Tuning a nanobody against a plasmid stabilization protein

The target is a plasmid stabilization protein from unclassified Ignavibacteria, or possibly one domain of it. The binding site spans helical surfaces and a strand at the start of the chain. Our binder is a 126-residue nanobody, which reaches the site with its three loops, CDR1, CDR2 and CDR3.

Target sequence: MKITILQPAQLEIIEAFEYYEYSTKGLGFQFLNEIDHSINLIKNFSDLWTKLNPKSKIRKCVVKKFPYCIYYSSGTHILTIIAVAHFHREPMYWKERIS

Starting nanobody: QVQLVETGGGLVQPGGSLRLSCTASGFLIGLYDMRWVRQAPGKGLEWLSGIRAFGDTGTYADSVKGRFTISRDNAKNTLYLQMNSLQPDDTAVYFCAARLFELFRNKENDDENEYWGQGTQVTVSS

Modelled complex:
Amino acid sequence: MKITILQPAQLEIIEAFEYYEYSTKGLGFQFLNEIDHSINLIKNFSDLWTKLNPKSKIRKCVVKKFPYCIYYSSGTHILTIIAVAHFHREPMYWKERIS
Amino acid sequence: QVQLVETGGGLVQPGGSLRLSCTASGFLIGLYDMRWVRQAPGKGLEWLSGIRAFGDTGTYADSVKGRFTISRDNAKNTLYLQMNSLQPDDTAVYFCAARLFELFRNKENDDENEYWGQGTQVTVSS
């Protein structure tokens, strides 16, 4: 299964890393490790997480230890990471990423 | 569409300086290990310098240490190579290359993990 991280989600990962690493040396890398752990779970159990609604292919995975979740979609051969979102972000702010 | 485009090459006199730029589109360089590589006429590829994903510290080959400086501007999505004290044997085509951070690499499809620019010519001559 191919994994693609959309550019806006790439930016969200970078910004979160910088925020945590500036706060405490090494914390940014702990965040990256939890993101990697979540992505591996999604790869192996892509249908495990709840859809946003019954007709949506978009699912949400909560990241361990950090107040972030990963929004993703699962196609036939591709897993797309749409957003890496802090809990306080406006619901569905990422919707135009998937027109 | 993924692309790396090098600019800033040209003709320069011995002892001179040039600054190369490499602008990425289709991905964000902050997630990538970025590097500069050159190919002199009739020779193989030579790694010059690199900067890690999520990092800001450059590493350098002995042949360029002290003369070249790698840097990155994530806001402009651009990698730089400042080249000082250039000599004729620095004449080469200079390439930038990007490789996705190791934790995010797709081991099943390695072509997605690495991108190369087209190169820019640097000529050091009197």
């Amino acid at each position: 299964m191919k994994i693609t991280i959309l550019q806006p989600a790439q930016l969200e990962i970078i910004e979160a890393f910088e925020y945590y690493e500036y706060s405490t040396k090494g914390l940014g890398f702990q965040f990256l490790n939890e993101i990697d752990h979540s992505i591996n779970l999604i790869k192996n159990f892509s249908d495990l997480w709840t859809k946003l609604n019954p007709k949506s292919k978009i699912r949400k995975c909560v990241v361990k230890k950090f107040p972030y979740c990963i929004y993703y979609s699962s196609g036939t051969h591709i897993l797309t990471i749409i957003a890496v979102a802090h809990f306080h972000r406006e619901p569905m702010y990422w919707k135009e990423r998937i027109s | 569409q993924v692309q790396l485009v090098e600019t800033g090459g040209g003709l320069v006199q011995p002892g001179g300086s040039l600054r190369l730029s490499c602008t990425a589109s289709g991905f964000l360089i902050g997630l990538y290990d970025m590097r500069w590589v050159r190919q002199a006429p009739g020779k193989g590829l030579e790694w010059l310098s690199g900067i890690r994903a999520f990092g800001d510290t450059g590493t350098y080959a002995d042949s360029v240490k002290g003369r070249f400086t790698i840097s990155r501007d994530n806001a402009k999505n651009t990698l730089y190579l400042q080249m000082n004290s250039l000599q004729p044997d620095d004449t080469a085509v200079y390439f930038c290359a990007a490789r996705l951070f190791e934790l995010f690499r797709n081991k099943e499809n390695d072509d997605e993990n690495e991108y190369w620019g087209q190169g820019t010519q640097v000529t050091v001559s009197s």

Every structure and binding outcome here is computed by a model, not measured. Residues are numbered sequentially along each chain, without an antibody numbering scheme. All changes are in the nanobody, and each mutant is compared with its parent, the best design so far.

Problem: Which direction does predicted affinity move with L28→Y in CDR1?

Solution: It stays about where it is, and we keep the parent. Leucine lies against target Q7, Q10, L11 and I14, with a backbone hydrogen bond to Q10. Tyrosine keeps the bond and most of the packing, though not against Q10, while binder L31 loses target I14. The ring seems tolerated without adding anything.

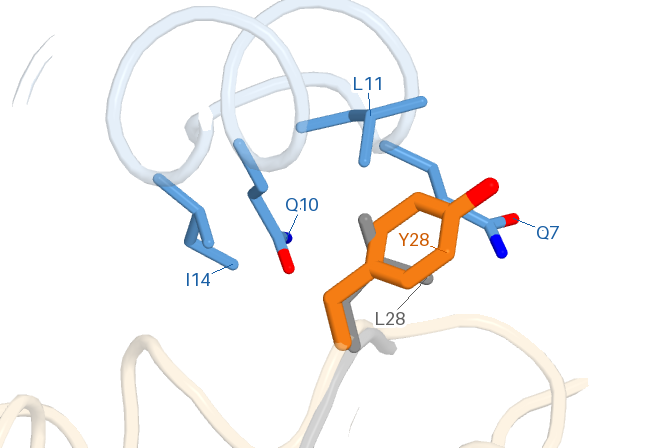
L28→Y, with the old side chain in gray, the new one in orange, and target Q7, Q10, L11 and I14 in blue. Throughout, dashed lines are the polar contacts of just the one model drawn; the text follows the consensus of the predictions, so the two can differ.

Problem: What is the verdict on L103→G in CDR3: tighter, looser or the same?

Solution: About the same, the model predicts. Leucine rests on target D36, which glycine hardly reaches. Removing the whole side chain costs little, suggesting that this contact between a hydrocarbon and an acid contributes little.

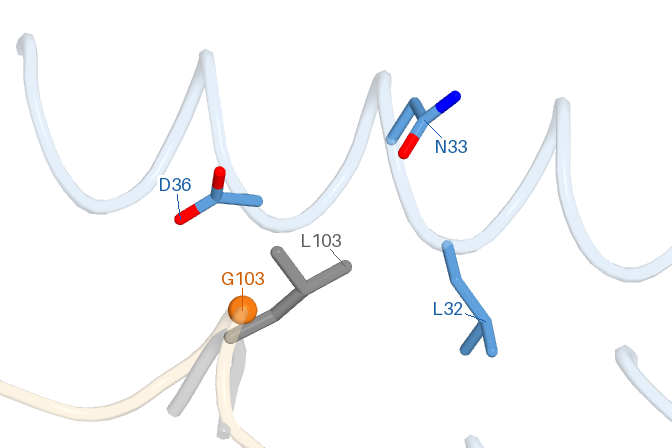
L103→G beside target L32, N33 and D36.

Problem: Should we prioritize L103→A when choosing binders to make?

Solution: There is no particular reason to, as predicted binding is essentially unchanged. Alanine still meets target D36. Binder F104 picks up target I5 and I39, and binder N106 picks up target K2, but these extra contacts bring no clear gain.

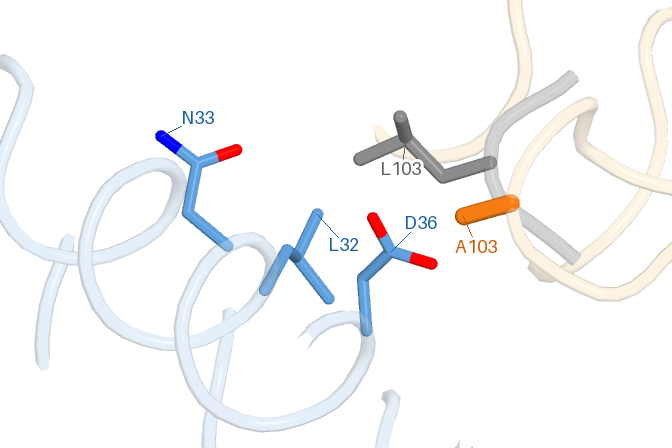
L103→A beside target L32, N33 and D36.

Problem: How does E108→D in CDR3 stack up against the parent?

Solution: Roughly level in predicted binding. Glutamate hydrogen-bonds to the backbone of target M1, whereas aspartate, one carbon shorter, finds no lasting partner. Binder L31 also loses target I14. Neither contact appears essential here.

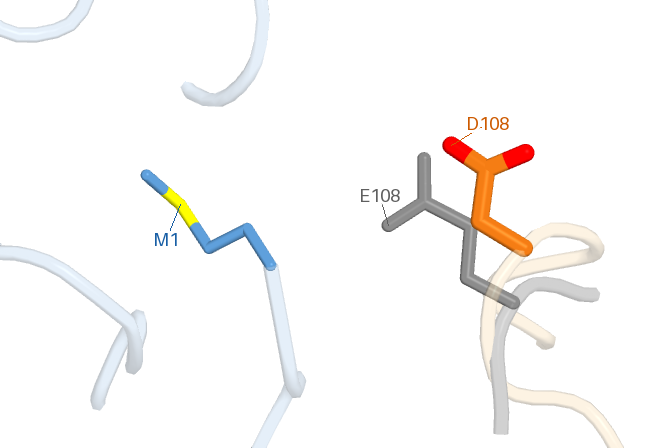
E108→D near target M1.

Problem: Which way does predicted affinity go with L28→F?

Solution: Sharply downward. Where leucine sits against the target helix from Q7 to I14, the model cannot place this mutant reliably, so there are no new contacts to explain the drop. Bulk alone is an unlikely cause, since the larger tyrosine is tolerated.

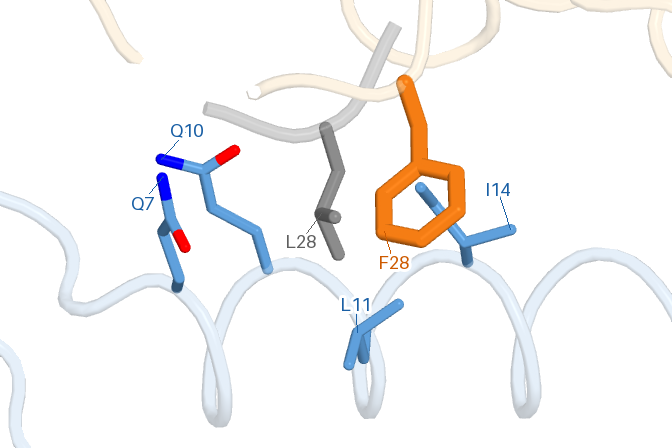
L28→F with target Q7, Q10, L11 and I14.

Problem: Tighter, looser or the same with L28→F and L31→I in CDR1, plus N106→D in CDR3?

Solution: Looser, by prediction. In the parent, L28 and L31 share target Q10 and I14, while N106 only grazes the target's first residues. The mutant again has no dependable placement. L28→F is a suspect given its result alone, but we cannot separate the effects of the other two changes.

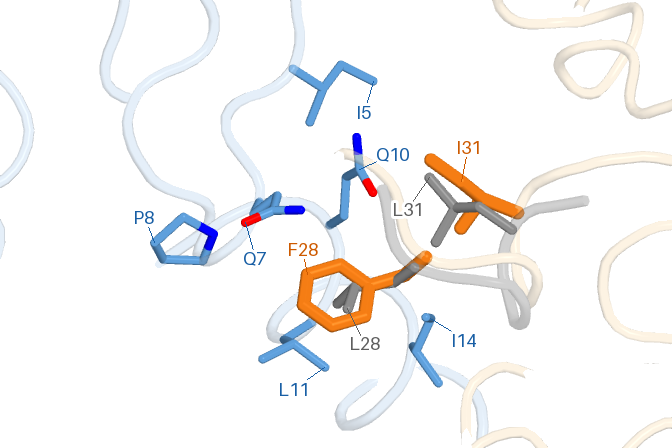
L28→F and L31→I with target I5, Q7, P8, Q10, L11 and I14.

Problem: Does G26→Q in CDR1 deserve priority?

Solution: Not especially, since modelled binding holds steady. Glycine and glutamine both merely brush target Q7, so the added side chain seems to find little to do. A new contact between binder L103 and target N33 makes no evident difference.

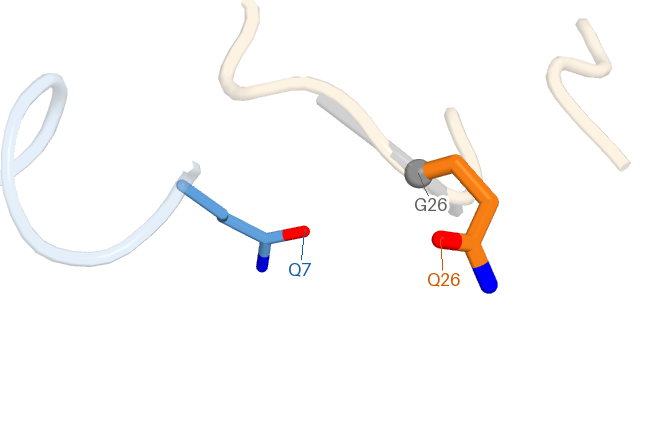
G26→Q near target Q7.

Problem: How does L103→P compare with the parent?

Solution: It comes out ahead in predicted binding and becomes the new parent. Proline touches target D36 as leucine does, and binder F104 gains target I39. The alanine mutant gains that contact too, without benefit, so contacts alone don't explain the result. Proline restricts the backbone and may help hold CDR3 in a useful shape, which glycine and alanine would not.

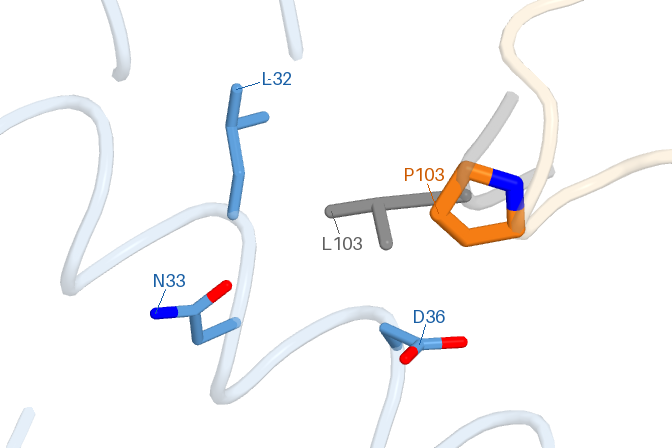
L103→P beside target L32, N33 and D36.

Problem: Where does predicted affinity head with F104→M in CDR3?

Solution: Steeply downward. In this parent, phenylalanine nestles against target I5, I35 and I39. Methionine gives up that packing and makes only a backbone hydrogen bond to target D36. Binder L31 and F54 also lose target I14 and I13, respectively. A flexible chain apparently cannot replace a broad, rigid ring against these isoleucines.

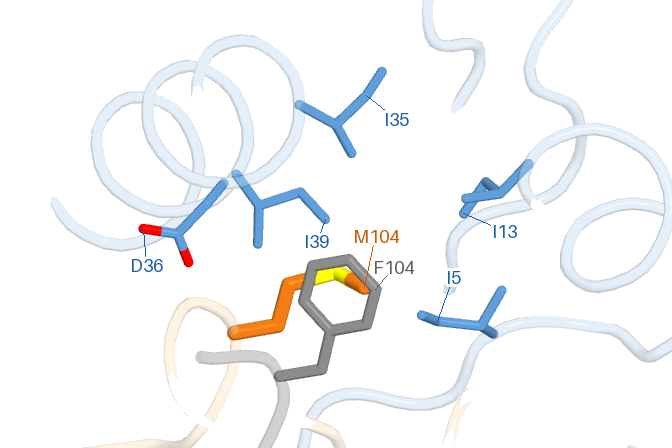
F104→M among target I5, I13, I35, D36 and I39.

Problem: What is the verdict on F27→M and G30→R in CDR1, together with K107→L in CDR3?

Solution: Tighter, the model predicts, and all three changes carry forward. Glycine scarcely reaches target I14, but arginine lies against target I14 and E18 and forms a salt bridge with E18. Binder position 27 still only skims target Q7 and Q10, and position 107 has no stable contact before or after.

The nanobody also shifts on the target. Its L31 gains target I13, its L100 gains target I5, and its N113 hydrogen-bonds to the backbone of target M1, while its F54 leaves target I13. Arginine is a tempting explanation, but this mutant alone cannot assign the credit.

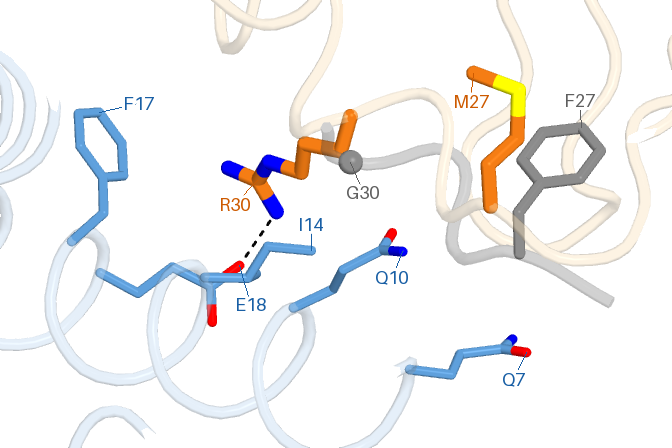
G30→R and F27→M with target Q7, Q10, I14, F17 and E18.

Problem: Should we prioritize F54→V in CDR2?

Solution: No, predicted binding falls a long way. Phenylalanine covers a hydrophobic patch formed by target I14, F17, F29 and L32. With valine, the model finds no convincing arrangement of the complex. The short, branched side chain probably cannot span the patch.

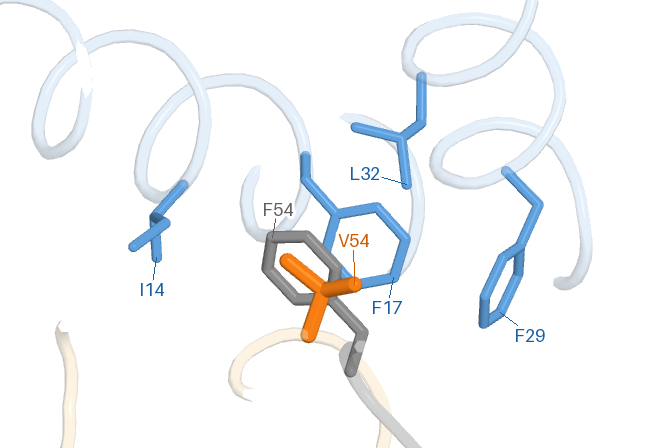
F54→V with target I14, F17, F29 and L32.

Problem: How does R30→I stack up against the parent?

Solution: Behind it in predicted binding. Isoleucine keeps target I14 but loses both the packing and the salt bridge with E18. Binder Y115 gains contacts with target K2 and I3, while binder E112 stops packing against K2. This single change suggests that arginine's reach and positive charge matter beside the acidic E18.

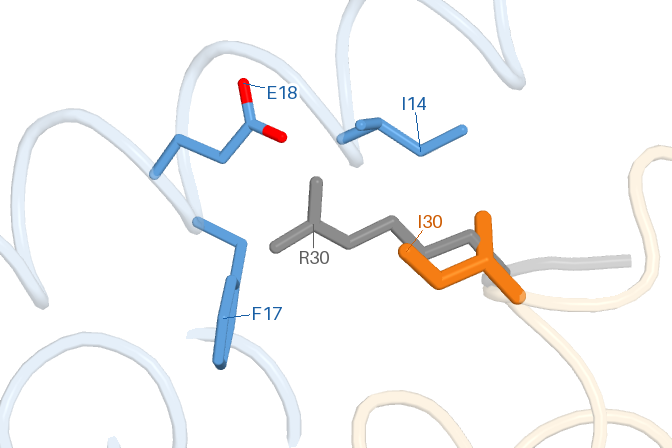
R30→I with target I14, F17 and E18.

Problem: Which direction does predicted affinity move with L28→F in the current parent?

Solution: Upward, making this the new parent. Phenylalanine retains leucine's packing against target Q7, Q10, L11 and I14, along with the backbone hydrogen bond to Q10. Binder R30 loses its packing against target E18 but keeps the salt bridge. These contacts do not explain the gain. The same change is very damaging in the starting design, so the intervening changes, perhaps through the shift in placement, seem to let the ring fit.

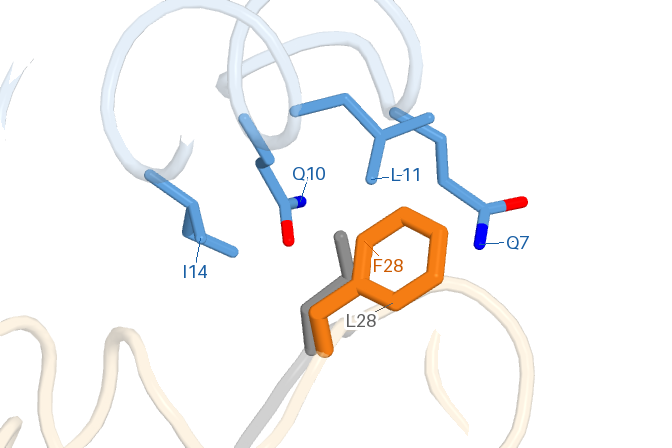
L28→F beside target Q7, Q10, L11 and I14.

Problem: Is binding tighter, looser or the same with F54→Y?

Solution: Looser, according to the model. Tyrosine holds on to target F17, F29 and L32 but loses I14. Binder D110 also loses its salt bridge to target K43, and binder E112 its packing against target K2. The added hydroxyl may be awkward to accommodate on such an oily surface.

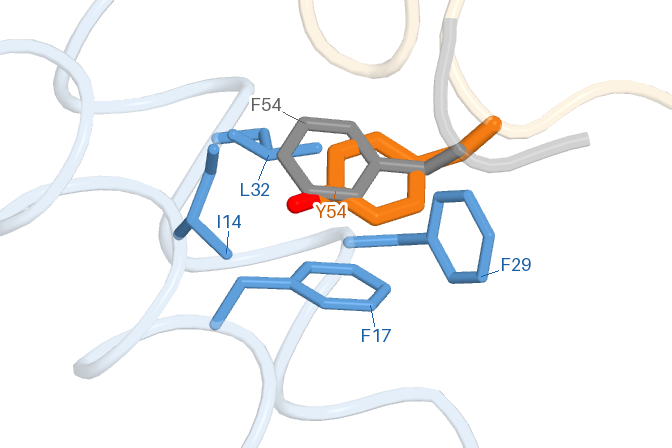
F54→Y with target I14, F17, F29 and L32.

Problem: Is the reversal M27→F worth prioritizing?

Solution: Not particularly. Predicted binding is about the same, so methionine stays. Either residue makes only glancing contact with target Q7 and Q10, and binder P103 gains target N33 and D36 to no clear effect. Methionine therefore seems unlikely to be the source of the earlier triple mutant's gain.

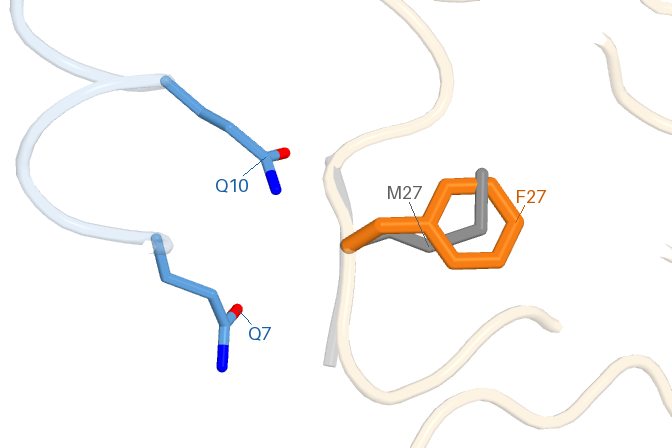
M27→F near target Q7 and Q10.

Problem: How does a mutant with F28→N, F54→L and E102→R, one change in each loop, compare with the parent?

Solution: Far behind it in predicted binding. Asparagine keeps the backbone hydrogen bond to target Q10 but packs only against I14. Leucine loses target F29, and binder E112 loses its packing against target K2. Arginine forms a salt bridge with target D36, where glutamate has no steady partner. Losing both rings plausibly outweighs the new bridge, though none of these changes is tested alone.

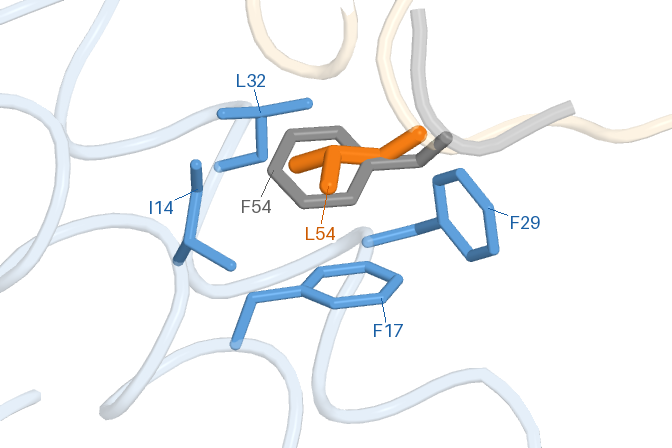
F54→L with target I14, F17, F29 and L32.

Problem: Which way does predicted affinity move with N106→D alone?

Solution: It hardly moves, and the parent stands. Neither side chain holds a contact with the target. Binder P103 gains target D36, while binder F104 loses target N33, D110 loses its bridge to target K43, and E112 loses its hydrogen bond to the backbone of target M1. These CDR3 contacts seem able to rearrange at little cost.

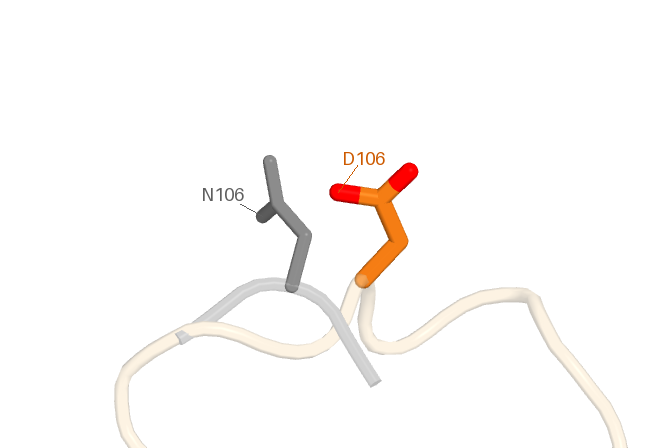
N106→D, with no target residue close enough to be drawn.

The best design overall carries F27→M, L28→F, G30→R, L103→P and K107→L. It is predicted to bind far better than the starting nanobody, and the model is confident about its interface.

Final nanobody: QVQLVETGGGLVQPGGSLRLSCTASGMFIRLYDMRWVRQAPGKGLEWLSGIRAFGDTGTYADSVKGRFTISRDNAKNTLYLQMNSLQPDDTAVYFCAARLFEPFRNLENDDENEYWGQGTQVTVSS

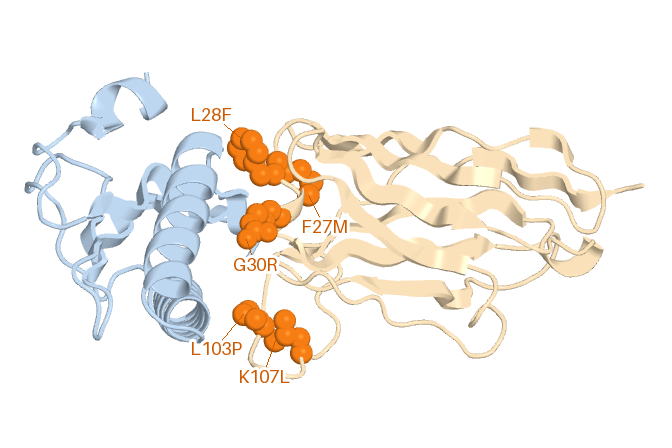
The whole final complex, with the target in pale blue, the binder in pale orange and the side chains that differ from the start as orange spheres.

So what does this target want? The predictions favor hydrophobic coverage of its helices. Binder position 54 does best with phenylalanine against target I14, F17, F29 and L32. Phenylalanine is also preferred to methionine at binder position 104, although that comparison precedes the shift in placement, and the ring ends up against target L32 and N33. Binder F28 and L31 cover the surface around target Q10 and I14, with F28 favored only alongside the other retained changes.

Around that core, the predictions favor a long, positive side chain at binder position 30 to pair with target E18, and proline at 103, possibly for loop shape. Binder E112, N113 and Y115 add hydrogen bonds to the target's first residues, though none of the three is tested directly. The single changes tried at binder positions 26, 27, 106 and 108 make little difference.

The predictions argue against shrinking the side chain at 54 or adding a hydroxyl to it, trading the ring at 104 for a flexible chain, and swapping the charge at 30 for a plain hydrophobe. They also caution against assuming that a change will behave the same way in a different parent.